Scientist: The target is the pentacotripeptide-repeat region of a PRORP domain-containing protein from Mesangiospermae: MIDGTIEPTIVTYTTLIDGLCSTGKHDEALVLWEEMEKKGCIPNRIAYMALISGLCKCNKADIGLDYFHEMEEKEMKPDVFQKMLAPERRNNKDV

The starting antibody Fv, numbered sequentially along each chain, is: VH: EVQLVQSGGGLVQPGRSLRLSCTASGFTFSYREMSWVRQAPGKGLEWVGFIQSRVRGGTTEYAASVKGRFTISRDDSKSIAYLQMNSLKTEDTAVYYCTRIRRLTSYWGQGTLVTVSS VL: DVVMTQSPLSLPVTPGEPASISCRSSQSLLNSNGNSSLDWYLQKPGQSPQLLIYLVSFRASGVPDRFSGSGSGTDFTLKISRVEAEDVGVYYCMQHVPYSPVTFGPGTKVDIK

Co-folded model of the target and the binder:
């Protein structure tokens, strides 16, 4: 059985972003994130959480907050989704 | 809340120059690319160009209709994008928008009218 | 540059009825991952454009589910299952194929008849 060429998936991007952040390379992680989006690979919740967590570990919580708000804007309908995120967002946004 | 607040614009004669400003707030401006889009009166949208984020080298691209005459720049310390328009022509008359075009979200300024007329 | 066309250019509608707008590109917008780099924007009277649909079929935040998009490659369709009064405005398709200039379609003006 011969393996075909595999295009980068959201899982591939998420793994690389996590690795880049773990080695302190947040700029490279953000470049890769933008490349993922330009190629039409839509970030899921796991990808956002990996980027946000990685940015916070790189002492870039302000940038992480931008992506947290972007994740929240992605979903406008479910009040369950908003409830899951509201305490973190409220602490930074509503004060 | 993301906001893009535009300034500049007005009436100018052909051959003159004008600079538009776009002040961003509510996001980390230096990590985001910025685009300019224009709309001639009664016409559709026309992409003018963009400037990449600093981490991607801050490079620019332009539509053929404005290349060589318009320059896009950014001041990341002030969170401002600029559109420098030189050698203006009457066909450059339009409302100019600065915009952050994104796959998941899109933010646009309020628009700035530039009228090029003798 | 990728040329975008739209049909019709003017679309008078009756509230409660469906509407459909076609968009075509001069070359394929298909990405290597199977998505097409085609978005839909709505410009309501007196307002800046706003994102409606991204990557052919994904609704932007806050967009009602009466809006849907379909298509692939060079042919794309925006549908409104039941037009409402707030849906009036000009609808633009936009291509953003990587490493190419962005281009918009000419727009489709949707108005209440």
């Amino acid at each position: 059985m011969i393996d075909g060429t595999i295009e980068p998936t959201i899982v591939t991007y998420t793994t690389l972003i996590d690795g880049l952040c773990s080695t302190g390379k947040h700029d490279e992680a953000l470049v890769l994130w933008e490349e993922m989006e330009k190629k039409g690979c839509i970030p899921n919740r796991i990808a956002y959480m990996a980027l946000i967590s990685g940015l916070c570990k790189c002492n870039k919580a302000d940038i992480g907050l931008d992506y947290f708000h972007e994740m929240e804007e992605k979903e406008m309908k479910p009040d369950v989704f908003q409830k899951m995120l509201a305490p973190e967002r409220r602490n930074n946004k509503d004060v | 809340e993301v906001q893009l607040v535009q300034s500049g614009g007005g009436l100018v004669q052909p051959g003159r120059s004008l600079r538009l400003s776009c002040t961003a707030s509510g996001f980390t401006f230096s990590y985001r690319e910025m685009s300019w889009v224009r709309q001639a009166p009664g016409k559709g949208l026309e992409w003018v160009g963009f400037i990449q984020s600093r981490v991607r080298g801050g490079t620019t691209e332009y539509a053929a209709s404005v290349k060589g005459r318009f320059t896009i720049s950014r001041d990341d310390s002030k969170s401002i994008a600029y559109l420098q328009m030189n050698s203006l022509k009457t066909e450059d008359t339009a409302v100019y928008y600065c915009t952050r075009i994104r796959r998941l979200t899109s933010y646009w300024g309020q628009g700035t009218l530039v009228t090029v007329s003798s | 540059d990728v040329v975008m066309t739209q049909s019709p250019l003017s679309l008078p509608v009756t509230p409660g009825e469906p509407a459909s707008i076609s968009c075509r590109s001069s070359q394929s917008l298909l990405n290597s991952n199977g998505n097409s780099s085609l978005d839909w924007y709505l410009q309501k009277p007196g307002q800046s454009p706003q994102l409606l649909i991204y990557l052919v079929s994904f609704r932007a935040s806050g967009v009602p589910d009466r809006f849907s998009g379909s298509g692939s490659g060079t042919d794309f369709t925006l549908k409104i299952s039941r037009v409402e009064a707030e849906d009036v405005g000009v609808y633009y398709c936009m291509q953003h194929v990587p490493y190419s200039p962005v281009t918009f379609g000419p727009g489709t003006k949707v108005d209440i008849k």

Colleague: All structures and outcomes here are computed, not measured, and real binding may differ.

Scientist: Judge the first trial, heavy Y31V with light N33Y/Y99V: does predicted binding drop?

Colleague: No, it holds about steady, so the parent stays. In CDR-L1, Y33 trades backbone hydrogen bonds with target K39 and G40 for one with P8, plus packing. The valines lose hydrogen bonds to target D27 and E35, so gains and losses may cancel.

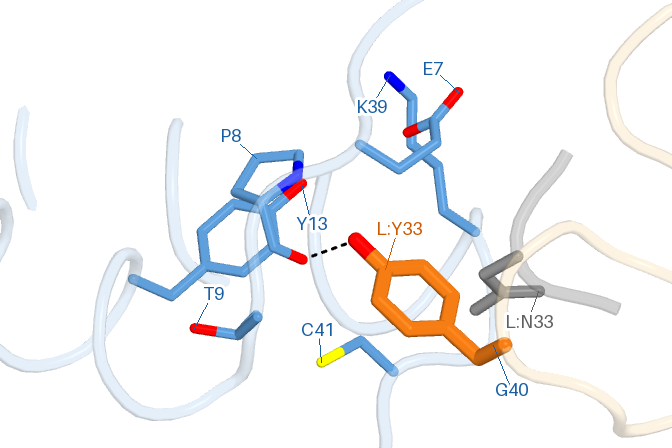
Light N33Y near target P8, K39 and G40, with the old side chain gray, the new orange and the target blue. Each close-up shows one of several predicted models, with close polar atoms joined by dashes; some don't hold up in repeat predictions, and the text doesn't count them.

Scientist: How would binding shift with heavy R103E and light F58Y?

Colleague: It would probably strengthen, making this the parent. In CDR-H3, E103 gives up arginine's hold on target E37 and K38, while light Y58 still rests against target I42. The pose shifts and heavy T105 reaches target K74, but neither mutation can be credited alone.

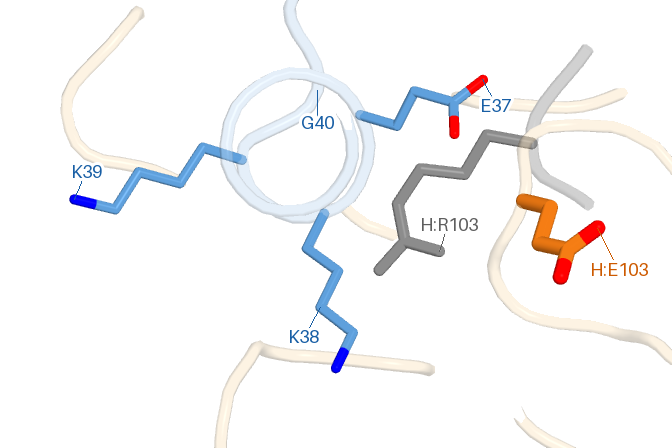
Heavy R103E beside target E37 and K38.

Scientist: Does light L55S bind more tightly than the parent?

Colleague: No, less tightly, by prediction. This CDR-L2 leucine covers target G40 and I42, whereas serine reaches only I42. The patch seems to prefer a larger, nonpolar partner.

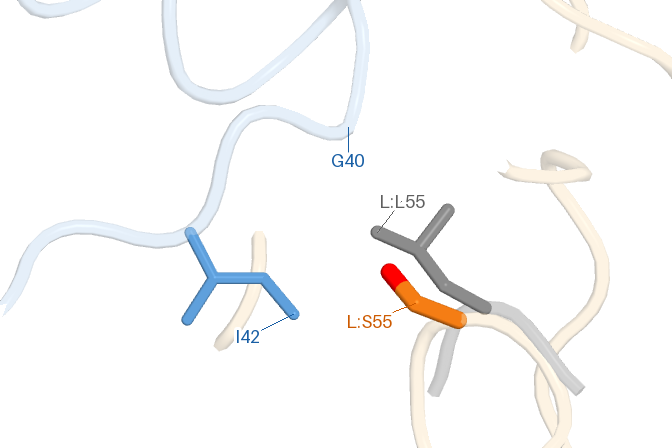
Light L55S near target G40 and I42, with the old binder overlaid on the new pose.

Scientist: Were the binder to carry heavy R32W and light N33D/S61R, how would it fare?

Colleague: Likely far worse, with no reliable pose. Removing heavy R32's salt bridge to target E70, or placing light R61 near the positive target K74, might contribute.

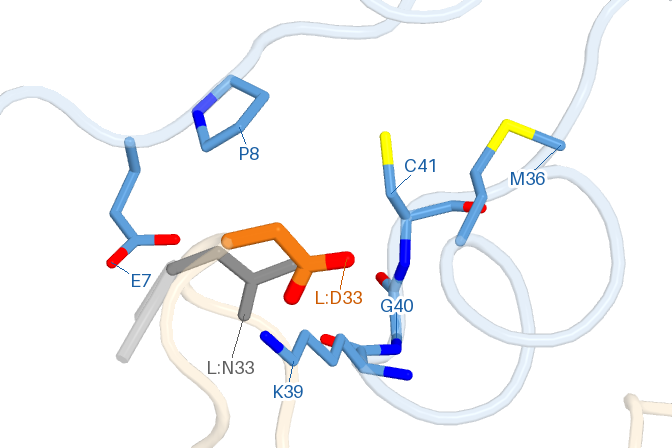
Light N33D overlaid on the parent's pose, near target K39 and G40.

Scientist: Judge heavy R102K: does predicted binding drop?

Colleague: Yes, it drops. Arginine lies against target K38 despite their like charges, while lysine finds no lasting partner. Heavy R100 also loses its salt bridge to target E70, suggesting that arginine helps position CDR-H3 in this parent.

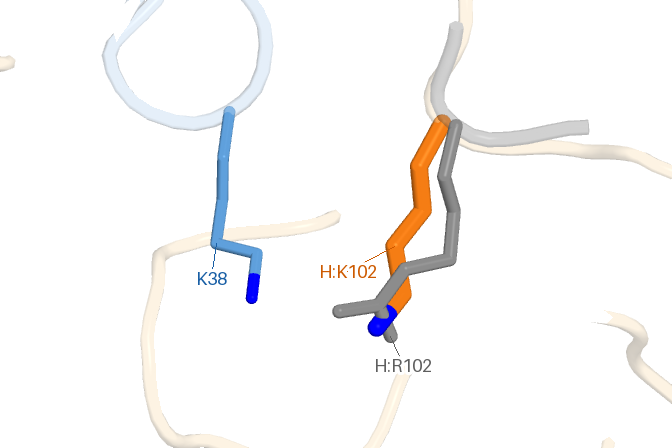
Heavy R102K beside target K38.

Scientist: How would binding respond to heavy T28R with light S32I?

Colleague: It would likely weaken sharply, and the placement is uncertain. In the parent, CDR-H1's T28 hydrogen-bonds to target D66, and CDR-L1's S32 to target E7. Both mutations remove a small hydroxyl side chain suited to a carboxylate.

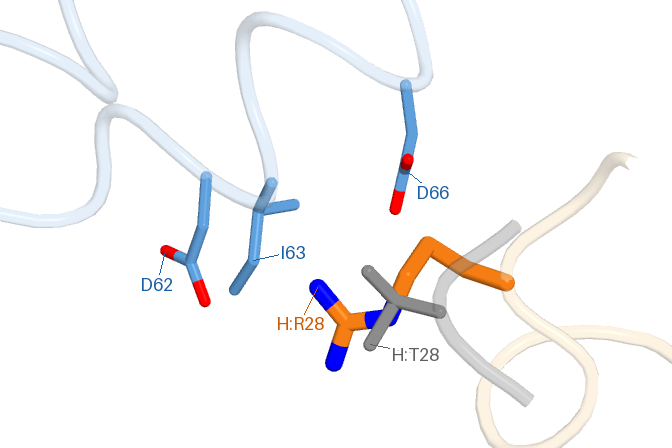
Heavy T28R near target D62, I63 and D66.

Scientist: Does heavy Y107S with light N31I bind more tightly?

Colleague: No, it is predicted to bind far less tightly, without a dependable pose. Serine is probably too short to replace heavy Y107's hydrogen bond and packing with target E73. Isoleucine also lacks the amide of light N31, which bonds to target K39's backbone.

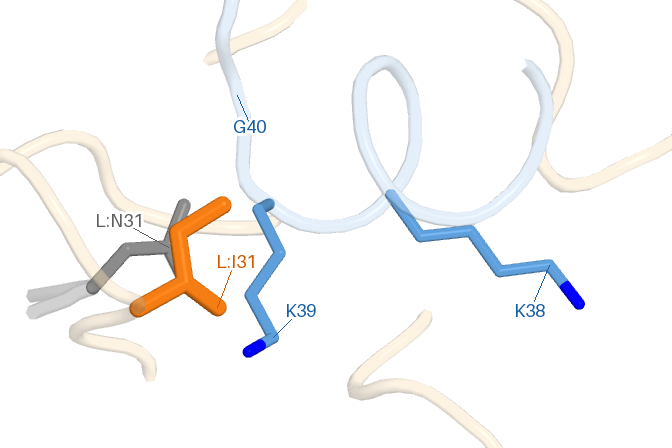
Light N31I near target K38, K39 and G40.

Scientist: How would heavy L104M fare against the parent?

Colleague: Likely better, and it is carried forward. This CDR-H3 residue keeps target E37 and I42 and adds G40 and P43. Methionine's longer, flexible chain apparently follows that surface better than branched leucine does.

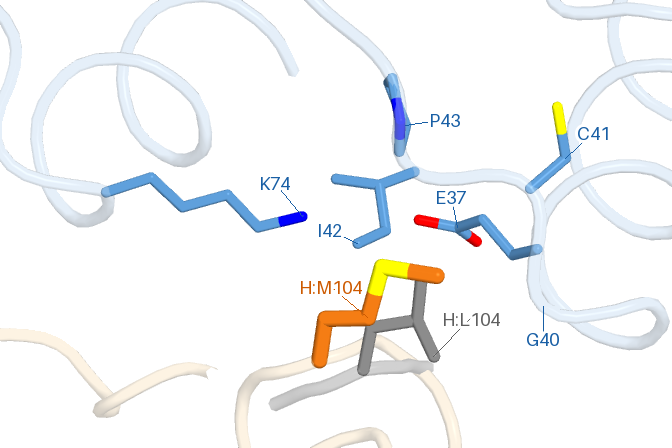
Heavy L104M among target E37, G40, I42 and P43.

Scientist: Judge light N31T/S61D: does predicted binding drop?

Colleague: Yes, steeply, and no trustworthy pose emerges. The parent's residues bond to the backbone of target K39 and E73, respectively. Threonine may fall short, and aspartate in CDR-L2 may be repelled by target E73.

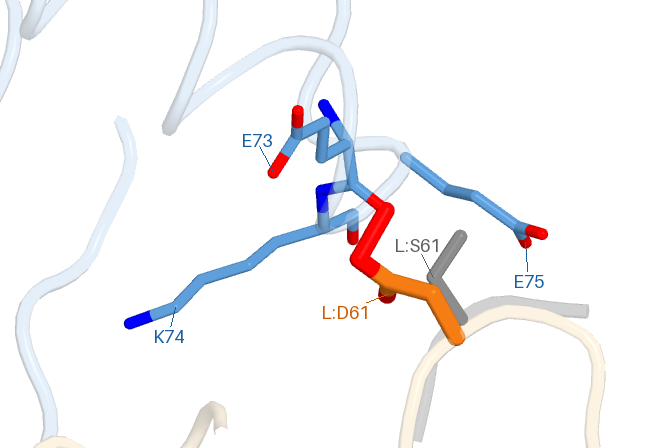
Light S61D beside target E73, K74 and E75.

Scientist: How would binding shift with heavy V55I and light V102Y?

Colleague: It would likely weaken. In CDR-H2, I55 adds target L30 to its packing against D27 and V31, while light 102, in CDR-L3, has no stable contact either way. These contacts don't explain the decline.

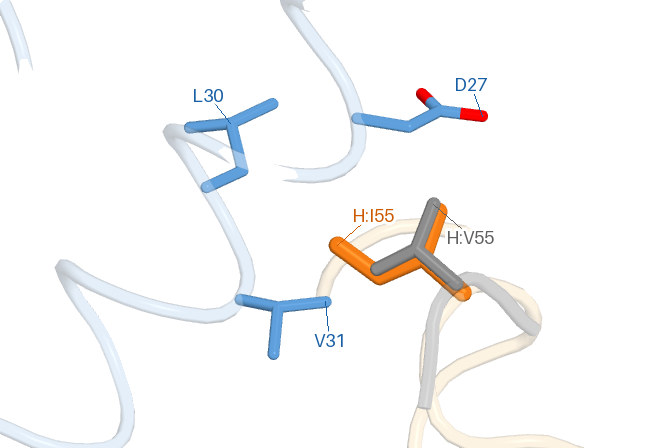
Heavy V55I beside target D27, L30 and V31.

Scientist: Does heavy Y31G/T105K with light S61L bind more tightly?

Colleague: No, far weaker binding is expected, and the pose is unresolved. Glycine removes the ring lying on target L30 and I63, lysine brings positive charge near target K74, and leucine replaces a serine bonded to target E73. Any could matter.

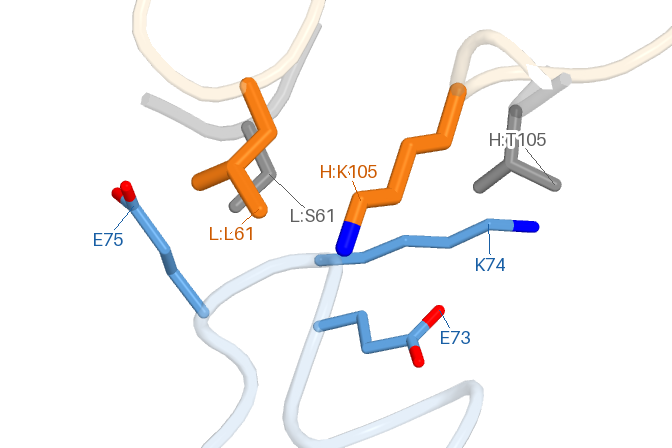
Light S61L and heavy T105K near target E73 and K74.

Scientist: Were the binder to carry heavy R32Y/E103L and light S37L, how would it fare?

Colleague: Likely better, and it becomes the parent. Heavy Y32 exchanges the salt bridge with target E70 for packing on I63 and a hydrogen bond to D66. Heavy L103 removes a negative charge near target E70 and settles against E37, G40 and I42. Light L37 only grazes the target. In the shifted pose, heavy R102 pairs with target E37 and E70, so better charge matching and packing may both help.

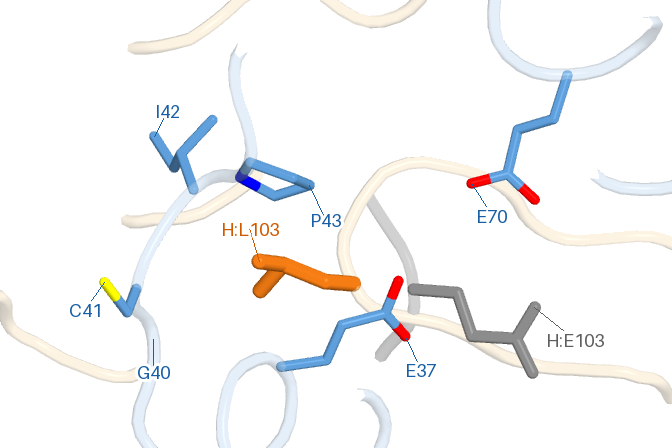
Heavy E103L among target E37, G40, I42 and E70.

Scientist: Judge heavy L103Y with light S32V/Y99M: does predicted binding drop?

Colleague: Yes, greatly. Heavy Y103 bonds to target E34 but leaves G40 and I42. Light V32 loses the hydrogen bond to target E7, and light M99 has no steady partner. Heavy Y32's bond to target D66 and heavy R102's bridge to target E70 also disappear, probably outweighing the gains.

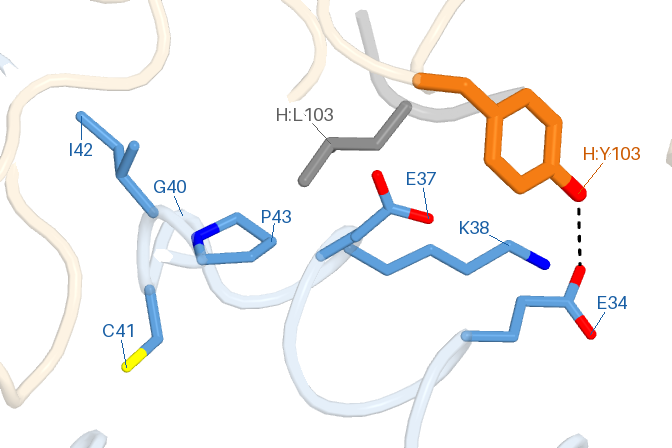
Heavy L103Y near target E34, E37 and I42.

Scientist: How would binding shift with heavy F27Y/Y31W and light L55F?

Colleague: It would likely weaken greatly, leaving no credible pose. All three side chains grow, possibly crowding target D66, the L30 and I63 patch, or G40 and I42.

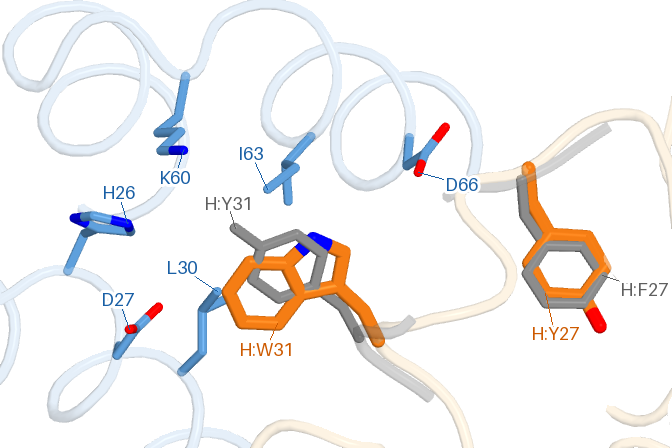
Heavy F27Y/Y31W near target L30, I63 and D66.

Scientist: Does heavy T28R/L103A/Y107F bind more tightly than the parent?

Colleague: No, far less tightly, as modelled. Heavy R28 loses the hydrogen bonds to target D62 and D66 and approaches the like-charged K60. Alanine merely brushes target E37, and phenylalanine lacks the hydroxyl that bonds to target E73. Their shares can't be separated.

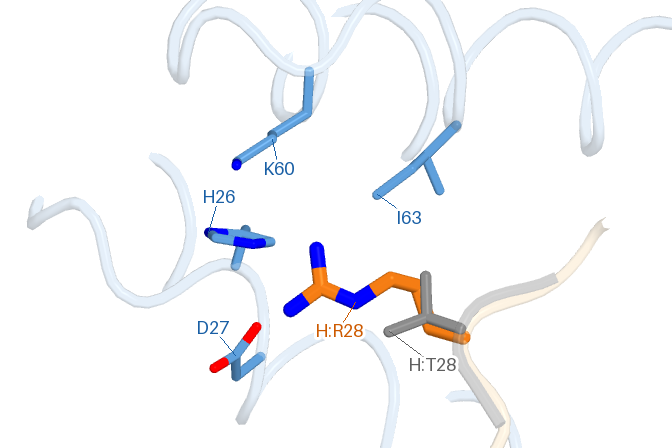
Heavy T28R near target K60 and I63, with the old binder overlaid on the new pose.

Scientist: How would light G34N/N35S fare?

Colleague: Likely on par with the parent, which stays. In CDR-L1, position 34 still has no steady contact, and S35 preserves the bond to target G40's backbone, so either small polar residue seems adequate.

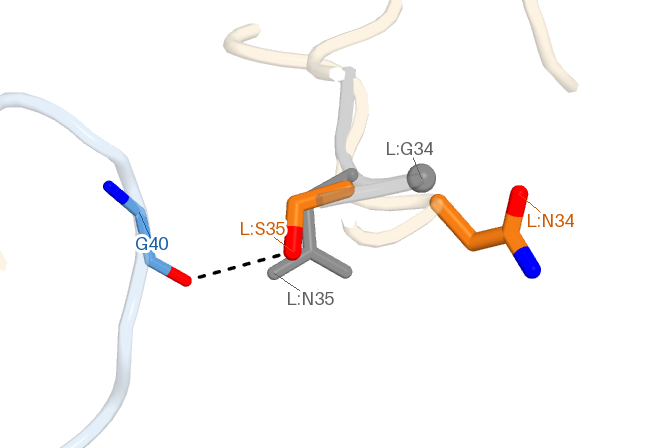
Light G34N/N35S beside target G40.

Scientist: Judge heavy Q52R/V55I/R102K: does predicted binding drop?

Colleague: No, it climbs, and all three are kept. Heavy K102 retains the salt bridges to target E37 and E70 and adds a hydrogen bond to Y67. Heavy I55 extends from target D27 to L30 and V31, while heavy R52 has no stable contact. V55I and R102K appear in earlier losing trials, so the shifted pose or R52 may change their value.

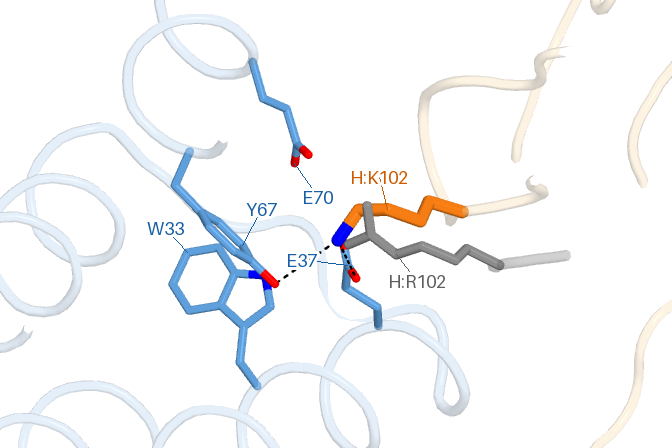
Heavy R102K among target E37, Y67 and E70.

Scientist: How would binding shift with light N31V/V56A?

Colleague: It would probably not shift much, so the parent stays. Light V31 loses the bond to target K39's backbone, but light N33 gains one to target G40, perhaps compensating. Light 56, in CDR-L2, has no lasting contact either way.

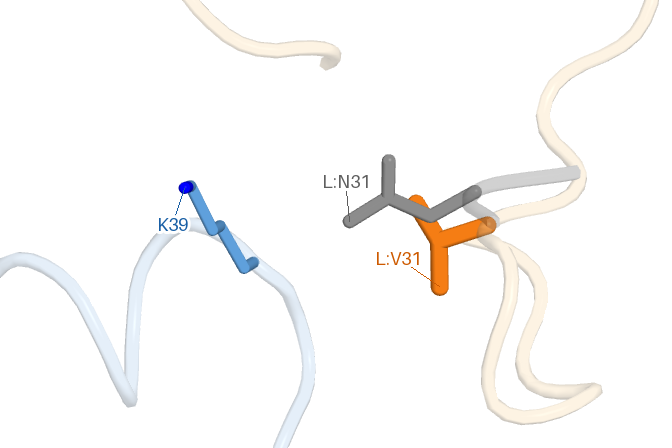
Light N31V beside target K39.

Scientist: Which design is best overall?

Colleague: The one carrying heavy R32Y/Q52R/V55I/R102K/R103L/L104M and light S37L/F58Y. It has a confidently modelled interface and is predicted to bind far better than the start: VH: EVQLVQSGGGLVQPGRSLRLSCTASGFTFSYYEMSWVRQAPGKGLEWVGFIRSRIRGGTTEYAASVKGRFTISRDDSKSIAYLQMNSLKTEDTAVYYCTRIKLMTSYWGQGTLVTVSS VL: DVVMTQSPLSLPVTPGEPASISCRSSQSLLNSNGNSLLDWYLQKPGQSPQLLIYLVSYRASGVPDRFSGSGSGTDFTLKISRVEAEDVGVYYCMQHVPYSPVTFGPGTKVDIK

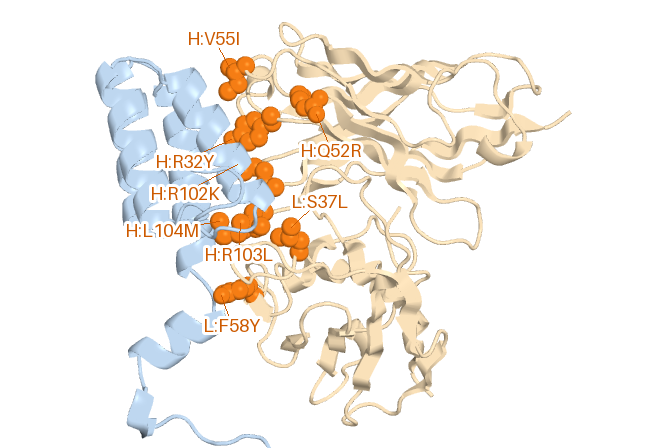
The final complex, with the target pale blue, the binder pale orange and mutated side chains as orange spheres.

Scientist: What does this target want from a binder?

Colleague: The predictions favor a positive residue at heavy 102 between target E37 and E70, followed by nonpolar leucine and methionine against target I42 and P43. Of the retained mutations, only L104M shows its benefit in isolation.

Along the target's helices, they favor heavy T28 and Y32 hydrogen-bonding to target D66, and heavy Y31 and I55 covering target L30, V31 and I63. Heavy E33 pairs with target K38, and heavy R56 with target E34 and E35. The light chain supplies small polar residues for target E7 and the backbone of K39, G40 and E73, while light L55 and Y58 cover target I42.

They argue against shrinking light L55 to serine. Less certainly, since these mutations come in combinations, they disfavor arginine at heavy 28, tyrosine or alanine at heavy 103, nonpolar residues at light 32, and charged or bulky ones at light 61.